Tuning a nanobody against a Jiella cupredoxin domain

A loop histidine, wedged in sequence between a serine and an aspartate, marks this site on the cupredoxin domain-containing protein from Jiella. The site also includes several other acidic residues and two methionines on a strand.

Target sequence: MASLSPAAFFRTALFTAACLAEFAVSPVSSAAAADVPTFEMTLKDHVFTPSEIEVPANQRFQIKLTNEDATPDEFDSHDLRVEKVVGGGQTGIIRIQPLVPGRYMFMGEYHAATARGVVTAK

Starting nanobody: QVQLQESGGGLVQPGGSLRLSCAASGSTFILYVMGWYRQVPGKERELVATIKSDGRTRFADSARGRFTISRGNAKNTVYLQMNNLKPEDTAVYYCWSFEPRRGMGDTWGQGTQVTVSS

In silico complex, binder last:
Amino acid sequence: MASLSPAAFFRTALFTAACLAEFAVSPVSSAAAADVPTFEMTLKDHVFTPSEIEVPANQRFQIKLTNEDATPDEFDSHDLRVEKVVGGGQTGIIRIQPLVPGRYMFMGEYHAATARGVVTAK
Amino acid sequence: QVQLQESGGGLVQPGGSLRLSCAASGSTFILYVMGWYRQVPGKERELVATIKSDGRTRFADSARGRFTISRGNAKNTVYLQMNNLKPEDTAVYYCWSFEPRRGMGDTWGQGTQVTVSS
Repeated sequence: MASLSPAAFFRTALFTAACLAEFAVSPVSSAAAADVPTFEMTLKDHVFTPSEIEVPANQRFQIKLTNEDATPDEFDSHDLRVEKVVGGGQTGIIRIQPLVPGRYMFMGEYHAATARGVVTAK
Repeated sequence: QVQLQESGGGLVQPGGSLRLSCAASGSTFILYVMGWYRQVPGKERELVATIKSDGRTRFADSARGRFTISRGNAKNTVYLQMNNLKPEDTAVYYCWSFEPRRGMGDTWGQGTQVTVSS
């Protein structure tokens, strides 16, 4: 059903065919966190790419992590106060609170020798 | 500077048990996370188990249910109890620690050989 008939509201429309046409627009489903800066990151061969990103200080942001490896790994950071497992082949959203300017280390805990990175807030 | 001292590796028959110990020195506070990784020649080091300063643990699937990890009374000593060992558990086992405060970063032990063979 048209639970994807978004925030739009609803009117009476209970209807399916319209779903196909209207979704030329990519972001059909969730509107959550759409206003925060989003940084894309890939995990492949147990390495994050990019392994270093710059983010705006003093505001929330998120990392969209796509795990291209077949096995899960964990985006783990004491500095960023996050721990999130992303399954093999899956994409996860990592939401991070405002940071004061500085450098914040993170790792893939399952492969800590290679999966590493830094977020720099400025 | 953190330093890690490992002990407990050796040769054991399939189905046997070993207990690895690792003590960290050079830190005045409980390190954020300590644990064990292992390496088979020609492969990358991979997780076995970790334990964080608040007691939360993480295990690789191959270790879950057979291995346990704990901190000692001093909190910067960790033990890996390995039960029901299999030939596939043969590897060099490295103690590892990570501490983000004061830029300390991570430290690896020298590694201890565990060999499971009849």

Every structure here was predicted and every binding outcome inferred from those predictions, with nothing measured. Numbering is sequential along each chain, not an antibody scheme. Substitutions are always in the binder, and the partners they contact belong to the target.

Round 1 tried T50H+R58N+W96T. In CDR2, Thr50 had hydrogen-bonded to Glu109, while Arg58 paired with Glu74 and rested on Tyr110. Framework Trp96 lay against Met107 and Ala112. Predicted affinity was far lower. No reliable binding pose emerged, perhaps because a salt bridge and a large hydrophobic surface went together.

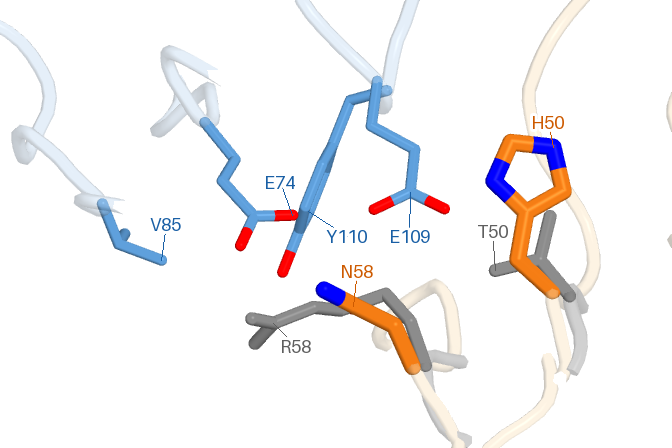
R58N and T50H on the earlier pose near Glu74, Glu109 and Tyr110, with old side chains gray, new ones orange and target residues blue. Each close-up shows one of several predicted models, with close polar atoms joined by dashes; some don't hold up in repeat predictions, and the text doesn't count them.

Round 2, R56Y+R58I, replaced CDR2 arginines paired with Glu83 and Glu74, respectively. It came out far behind in the prediction. Again the binder could not be placed reliably, plausibly because it had lost two positive charges facing acids.

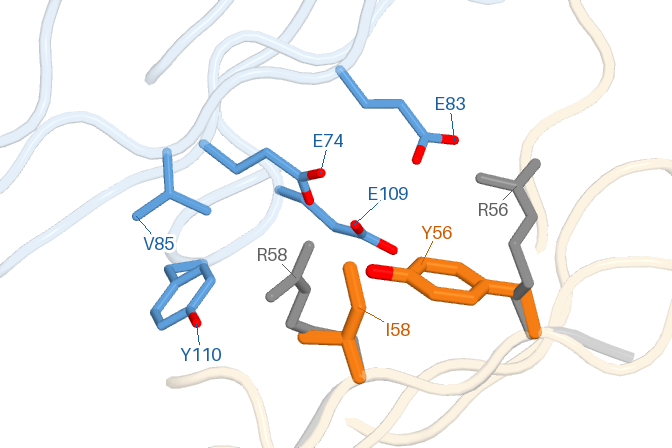
R58I and R56Y on the earlier pose near Glu74, Glu83 and Tyr110.

Round 3 was V33K+S53L+P100D. Val33 in CDR1 had grazed Glu109, Ser53 in CDR2 had no lasting partner, and Pro100 in CDR3 leaned on His78. The combination was expected to enhance affinity greatly and was carried forward. Lys33 formed salt bridges with Glu74, Asp76 and Glu109, and Leu53 stayed unengaged. Asp100 hydrogen-bonded to Ser77 and the backbone of His78 and Asp79, despite the latter's like charge. Charge complementarity and new hydrogen bonds probably both helped.

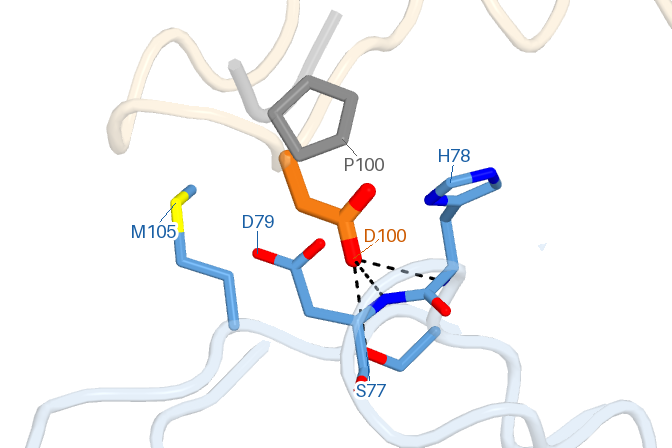
P100D beside Ser77, His78 and Asp79.

In round 4, R56T+R58Y+D100F replaced Arg56's bridge to Glu83, Arg58's bridges to Glu74, Glu83 and Glu109, and Asp100's hydrogen bonds. This was expected to be a much weaker binder. It had no dependable pose, suggesting that Lys33 could not cover for so much lost polar contact.

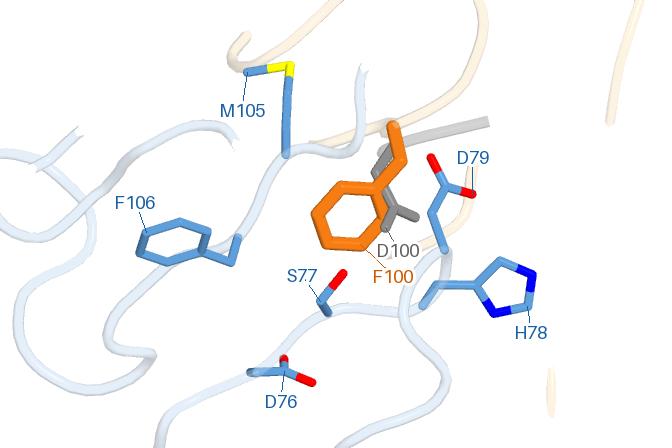
D100F near Ser77, His78 and Asp79.

Round 5 made Y32K+K33R in CDR1, where Tyr32 hydrogen-bonded to Asp76 and lay against His78, and Lys33 bridged three acids. It underperformed badly in silico. Lys32 touched only His78, and Arg33 kept Asp76 and Glu109 but missed Glu74. Extra positive charge apparently did not replace the tyrosine's fit.

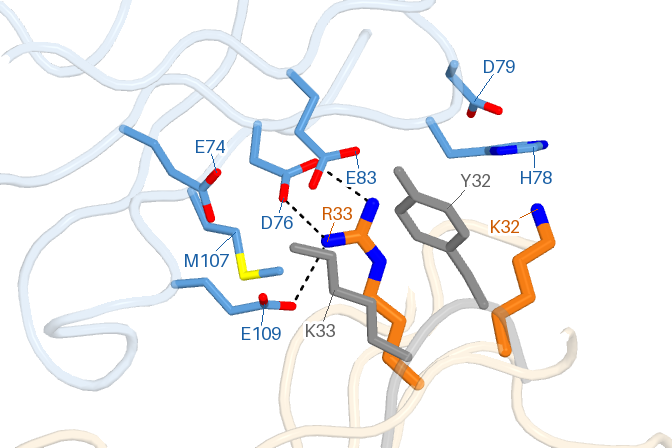
K33R and Y32K near Asp76, His78 and Glu109.

Round 6, Y32N+D100N, changed that tyrosine along with the aspartate bonded to the His78 loop. Predicted affinity was lower. Asn32 hardly reached His78, and Asn100 hydrogen-bonded to His78 alone. The thinner contact likely outweighed any relief of repulsion from Asp79.

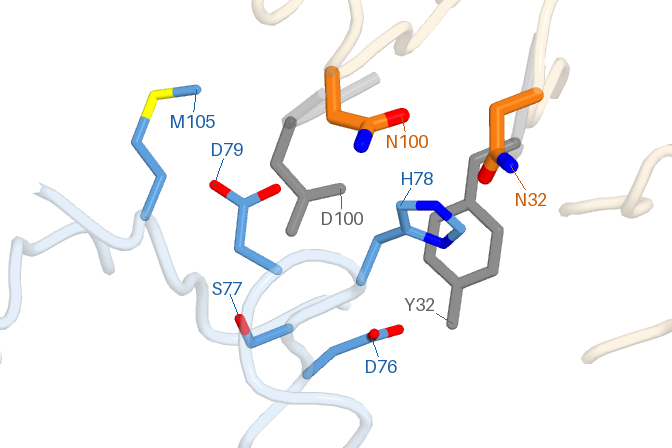
D100N and Y32N near Asp76, His78 and Asp79.

Round 7 introduced Y32F+R101Y, at two residues resting on His78. The pair was expected to reduce affinity. Phe32 still met His78 but had no hydroxyl for Asp76, and Tyr101 in CDR3 found no partner. Either loss could have mattered, as could the binder's lost bridges to Glu83.

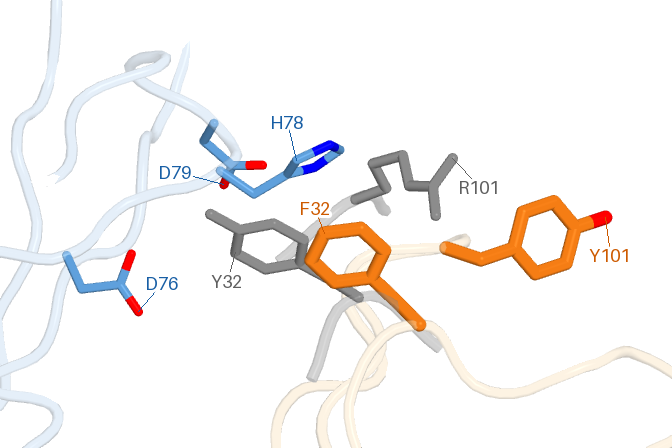
Y32F and R101Y near Asp76 and His78.

Round 8 brought R101P+D106E to CDR3, where Arg101 touched His78 and Asp106 paired with Arg116. It came out far behind in the prediction. Both contacts survived, so they do not explain the drop, though the binder lost links elsewhere to Asp76, Glu74 and His46.

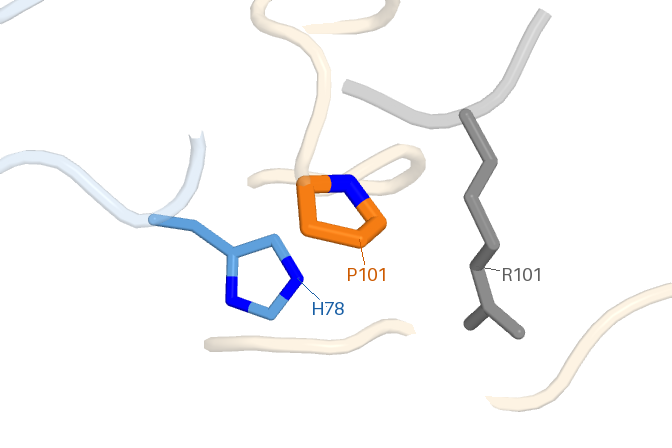
R101P beside His78, with the old binder laid onto the new pose.

Round 9, D100E+D106E, lengthened the aspartates facing the His78 loop and Arg116. Predicted affinity was much lower. Glu100 kept the backbone hydrogen bonds but lost Ser77, while Glu106 still paired with Arg116. Charge was unchanged, so the extra length may have disturbed the fit.

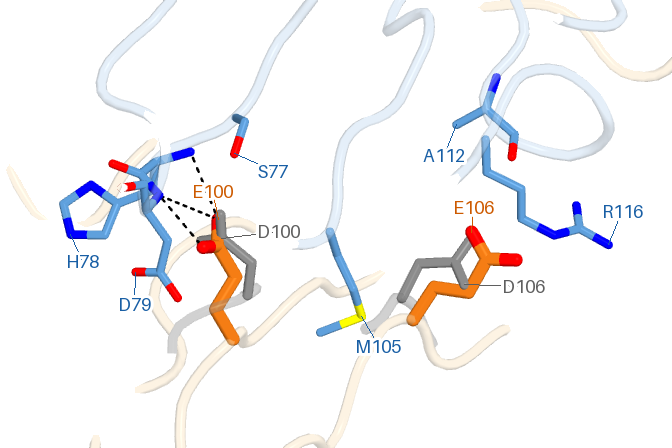
D100E and D106E with Ser77, His78, Asp79 and Arg116.

Round 10 tested T50R+R58V+W96F. Thr50 had bonded to Glu109, Arg58 to three acids and Tyr110, and Trp96 had covered Met107 and Ala112. It underperformed heavily in silico. Yet Arg50 took over all three salt bridges, Val58 touched Tyr110, and Phe96 kept both partners. The contacts explain little, though smaller side chains at 58 and 96 may have packed less well.

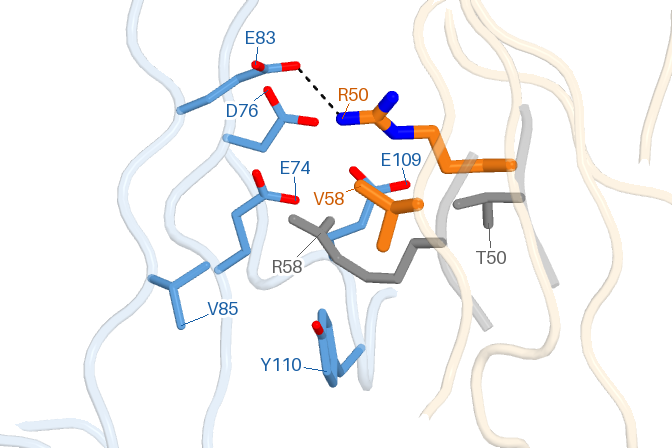
R58V and T50R near Glu74, Glu83, Glu109 and Tyr110.

Round 11, T50Y+D100R+D106N, altered the residues holding Glu109, the His78 loop and Arg116. It was expected to be a far weaker binder. The pose shifted: Tyr50 met His78, Met107 and Glu109, Arg100 paired with Glu83, and Asn106 bonded to the His78 backbone. Presumably the original arrangement could not accommodate these changes together.

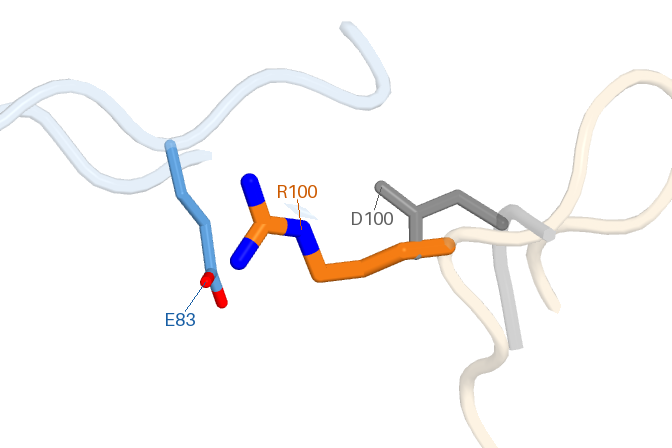
D100R with Glu83, the old binder laid onto the new pose.

In round 12, K33R+F98Y changed the lysine among the acids and a CDR3 phenylalanine lying on Met107. Predicted affinity was essentially unchanged, and neither substitution was kept. Arg33 bridged Asp76 and Glu109, and Tyr98 touched Met105 and Met107. This hints that Y32K was the costlier part of round 5, unless Tyr98 compensated here.

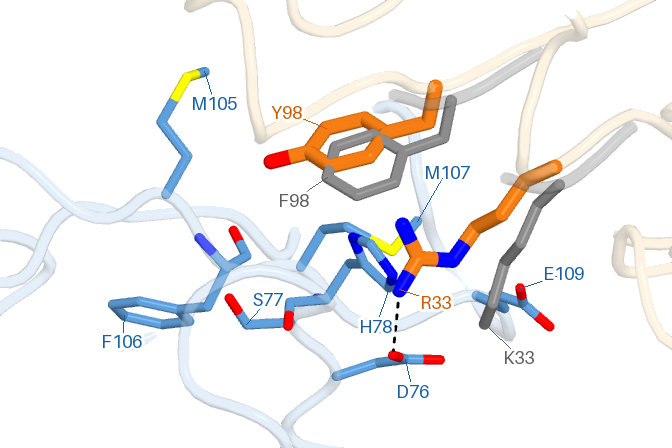
K33R and F98Y near Asp76, Met105, Met107 and Glu109.

Round 13 applied F98V+R101D to residues touching Met107 and His78, respectively. It was expected to reduce affinity sharply. Val98 lost Met107, probably being too short, and Asp101 kept His78 but put another negative charge near Asp79.

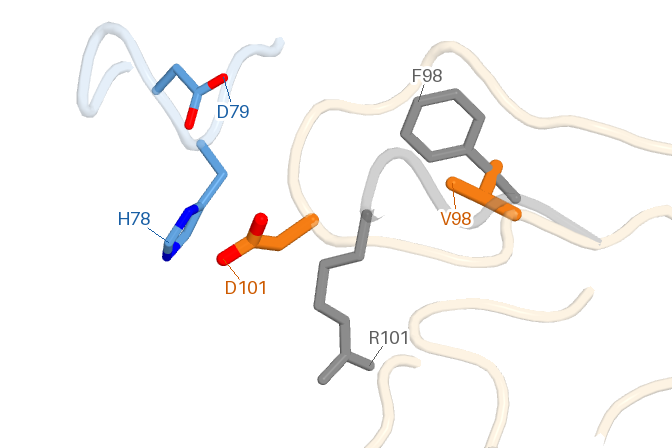
R101D and F98V near His78 and Asp79.

Round 14 was T28S+F98I. Thr28 in CDR1 had no lasting contact, and Phe98 lay on Met107. The variant came out ahead in the prediction and became the best design so far. Ser28 stayed free and Ile98 retained Met107, perhaps fitting the flexible methionine better, though neither substitution was tested alone. The Tyr32 bond to Asp76 and Lys33 bridge to Glu74 disappeared here too, so their loss alone probably did not explain earlier setbacks.

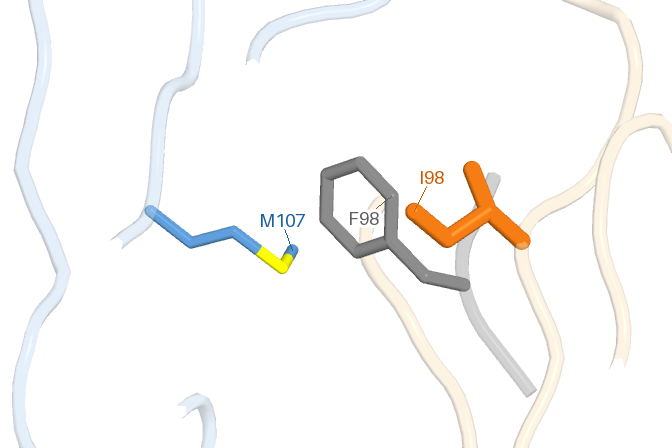
F98I beside Met107.

Round 15 tried R58K+G103D. Arg58 now paired with Glu74 and rested on Tyr110, and the backbone of Gly103 in CDR3 bonded to Asp79. Predicted affinity was lower. Lys58 bridged Glu74, Asp76 and Glu109 but left Tyr110, while Asp103 lost Asp79 and only brushed Met105. Arginine's flat guanidinium or glycine's flexibility may have been worth more than additional salt bridges.

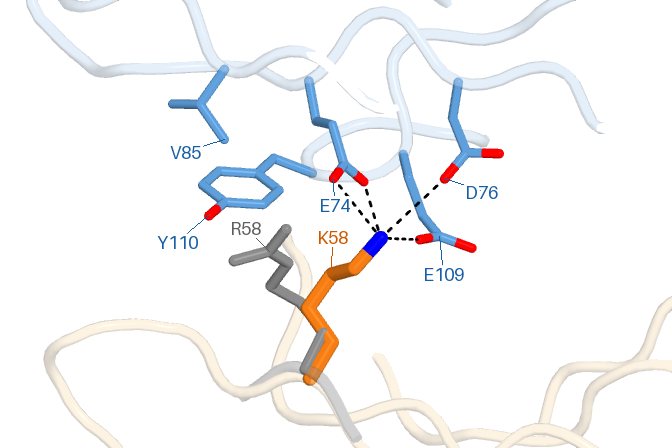
R58K near Glu74, Asp76, Glu109 and Tyr110.

Round 16 made L31F+G105K. Leu31 in CDR1 had no lasting partner, and Gly105 in CDR3 skimmed the target's Met105. It outperformed the best design so far in silico and replaced it. Neither new side chain held a contact, but the binder's Met104 settled against Ser77 and Met105, and Tyr32 bonded to Glu83. The benefit was probably indirect, through loop shape or overall charge.

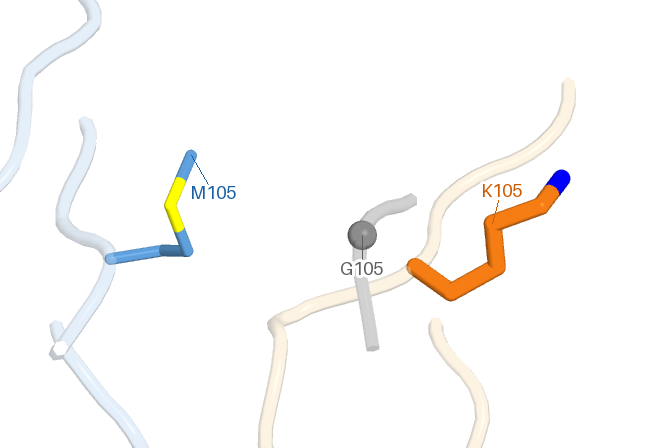
G105K near the target's Met105.

Round 17, K33V+D100P, restored two starting residues. Lys33 had been bridging Asp76, Glu83 and Glu109, and Asp100 bonding to His78. Predicted affinity was far lower. Val33 only grazed Glu109, and Pro100 touched His78 without a hydrogen bond. With Leu53 still present, this supported the pair as the main source of round 3's gain, without separating the two.

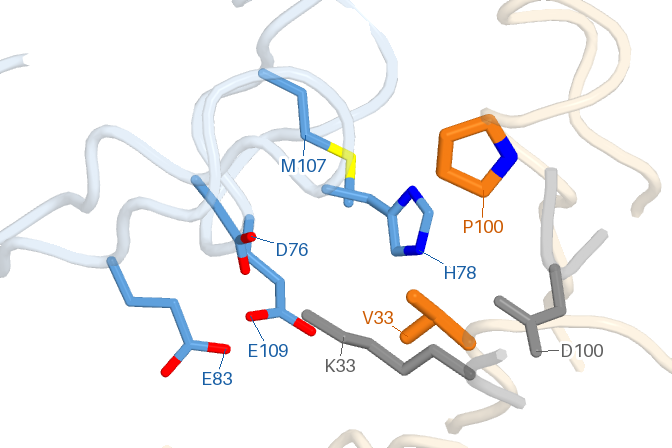
K33V and D100P near Asp76, His78, Glu83 and Glu109.

Round 18 tested Y32R+K33Y+R101G. Tyr32 had contacted His78 and Glu83, Lys33 three acids, and Arg101 just the edges of His78 and Asp79. The variant was expected to be a weaker binder. Arg32 bonded to His78, Tyr33 bonded to Asp76 and touched Met107, and Gly101 contacted nothing. A neutral hydroxyl was likely a poor substitute for lysine's charge.

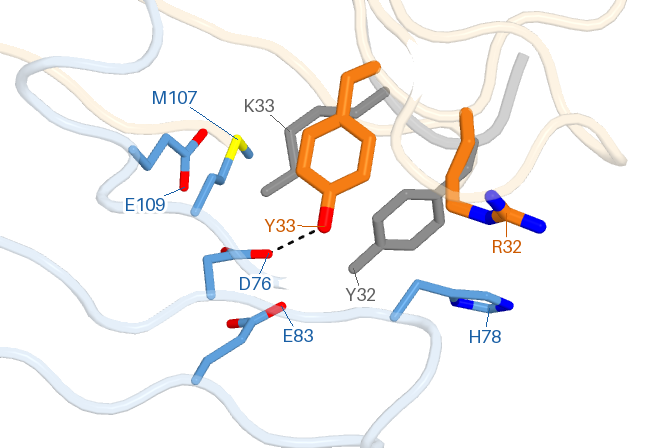
K33Y and Y32R near Asp76, His78, Glu83 and Met107.

The best design overall came from round 16 and carried T28S+L31F+V33K+S53L+F98I+P100D+G105K. Its predicted affinity was far higher than the starting nanobody's, and its interface was modelled with confidence.

Final sequence: QVQLQESGGGLVQPGGSLRLSCAASGSSFIFYKMGWYRQVPGKERELVATIKLDGRTRFADSARGRFTISRGNAKNTVYLQMNNLKPEDTAVYYCWSIEDRRGMKDTWGQGTQVTVSS

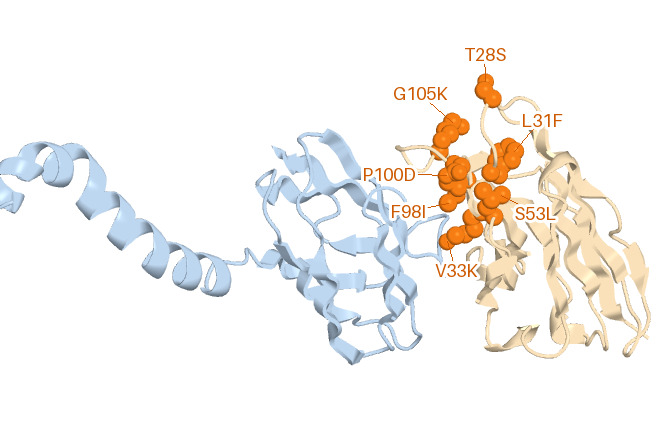
The final complex, with the target pale blue, the binder pale orange and side chains that differ from the start as orange spheres.

The predictions favor positive charge facing the target's Glu74, Asp76, Glu83 and Glu109, supplied by the binder's Lys33, Lys52 and Arg58, with that arginine also resting on Tyr110. At the target's His78 they favor Tyr32 and a short hydrogen-bonding Asp100, with Gly103 offering its backbone to Asp79. Around Met105, Met107 and Ala112 they favor hydrophobic cover from the binder's Met104, Ile98 and Trp96, and opposite Arg116 an aspartate at 106. The binder's Tyr37, Leu47 and Thr50 hold the target's loop at Glu109 and Tyr110.

The predictions argue against neutral residues at binder positions 33 and 58, replacing Tyr32 or Arg101, bulk at 50, longer acids at 100 and 106, and a side chain too short to reach Met107 at 98. Since substitutions always came in groups, each of these preferences remains an inference.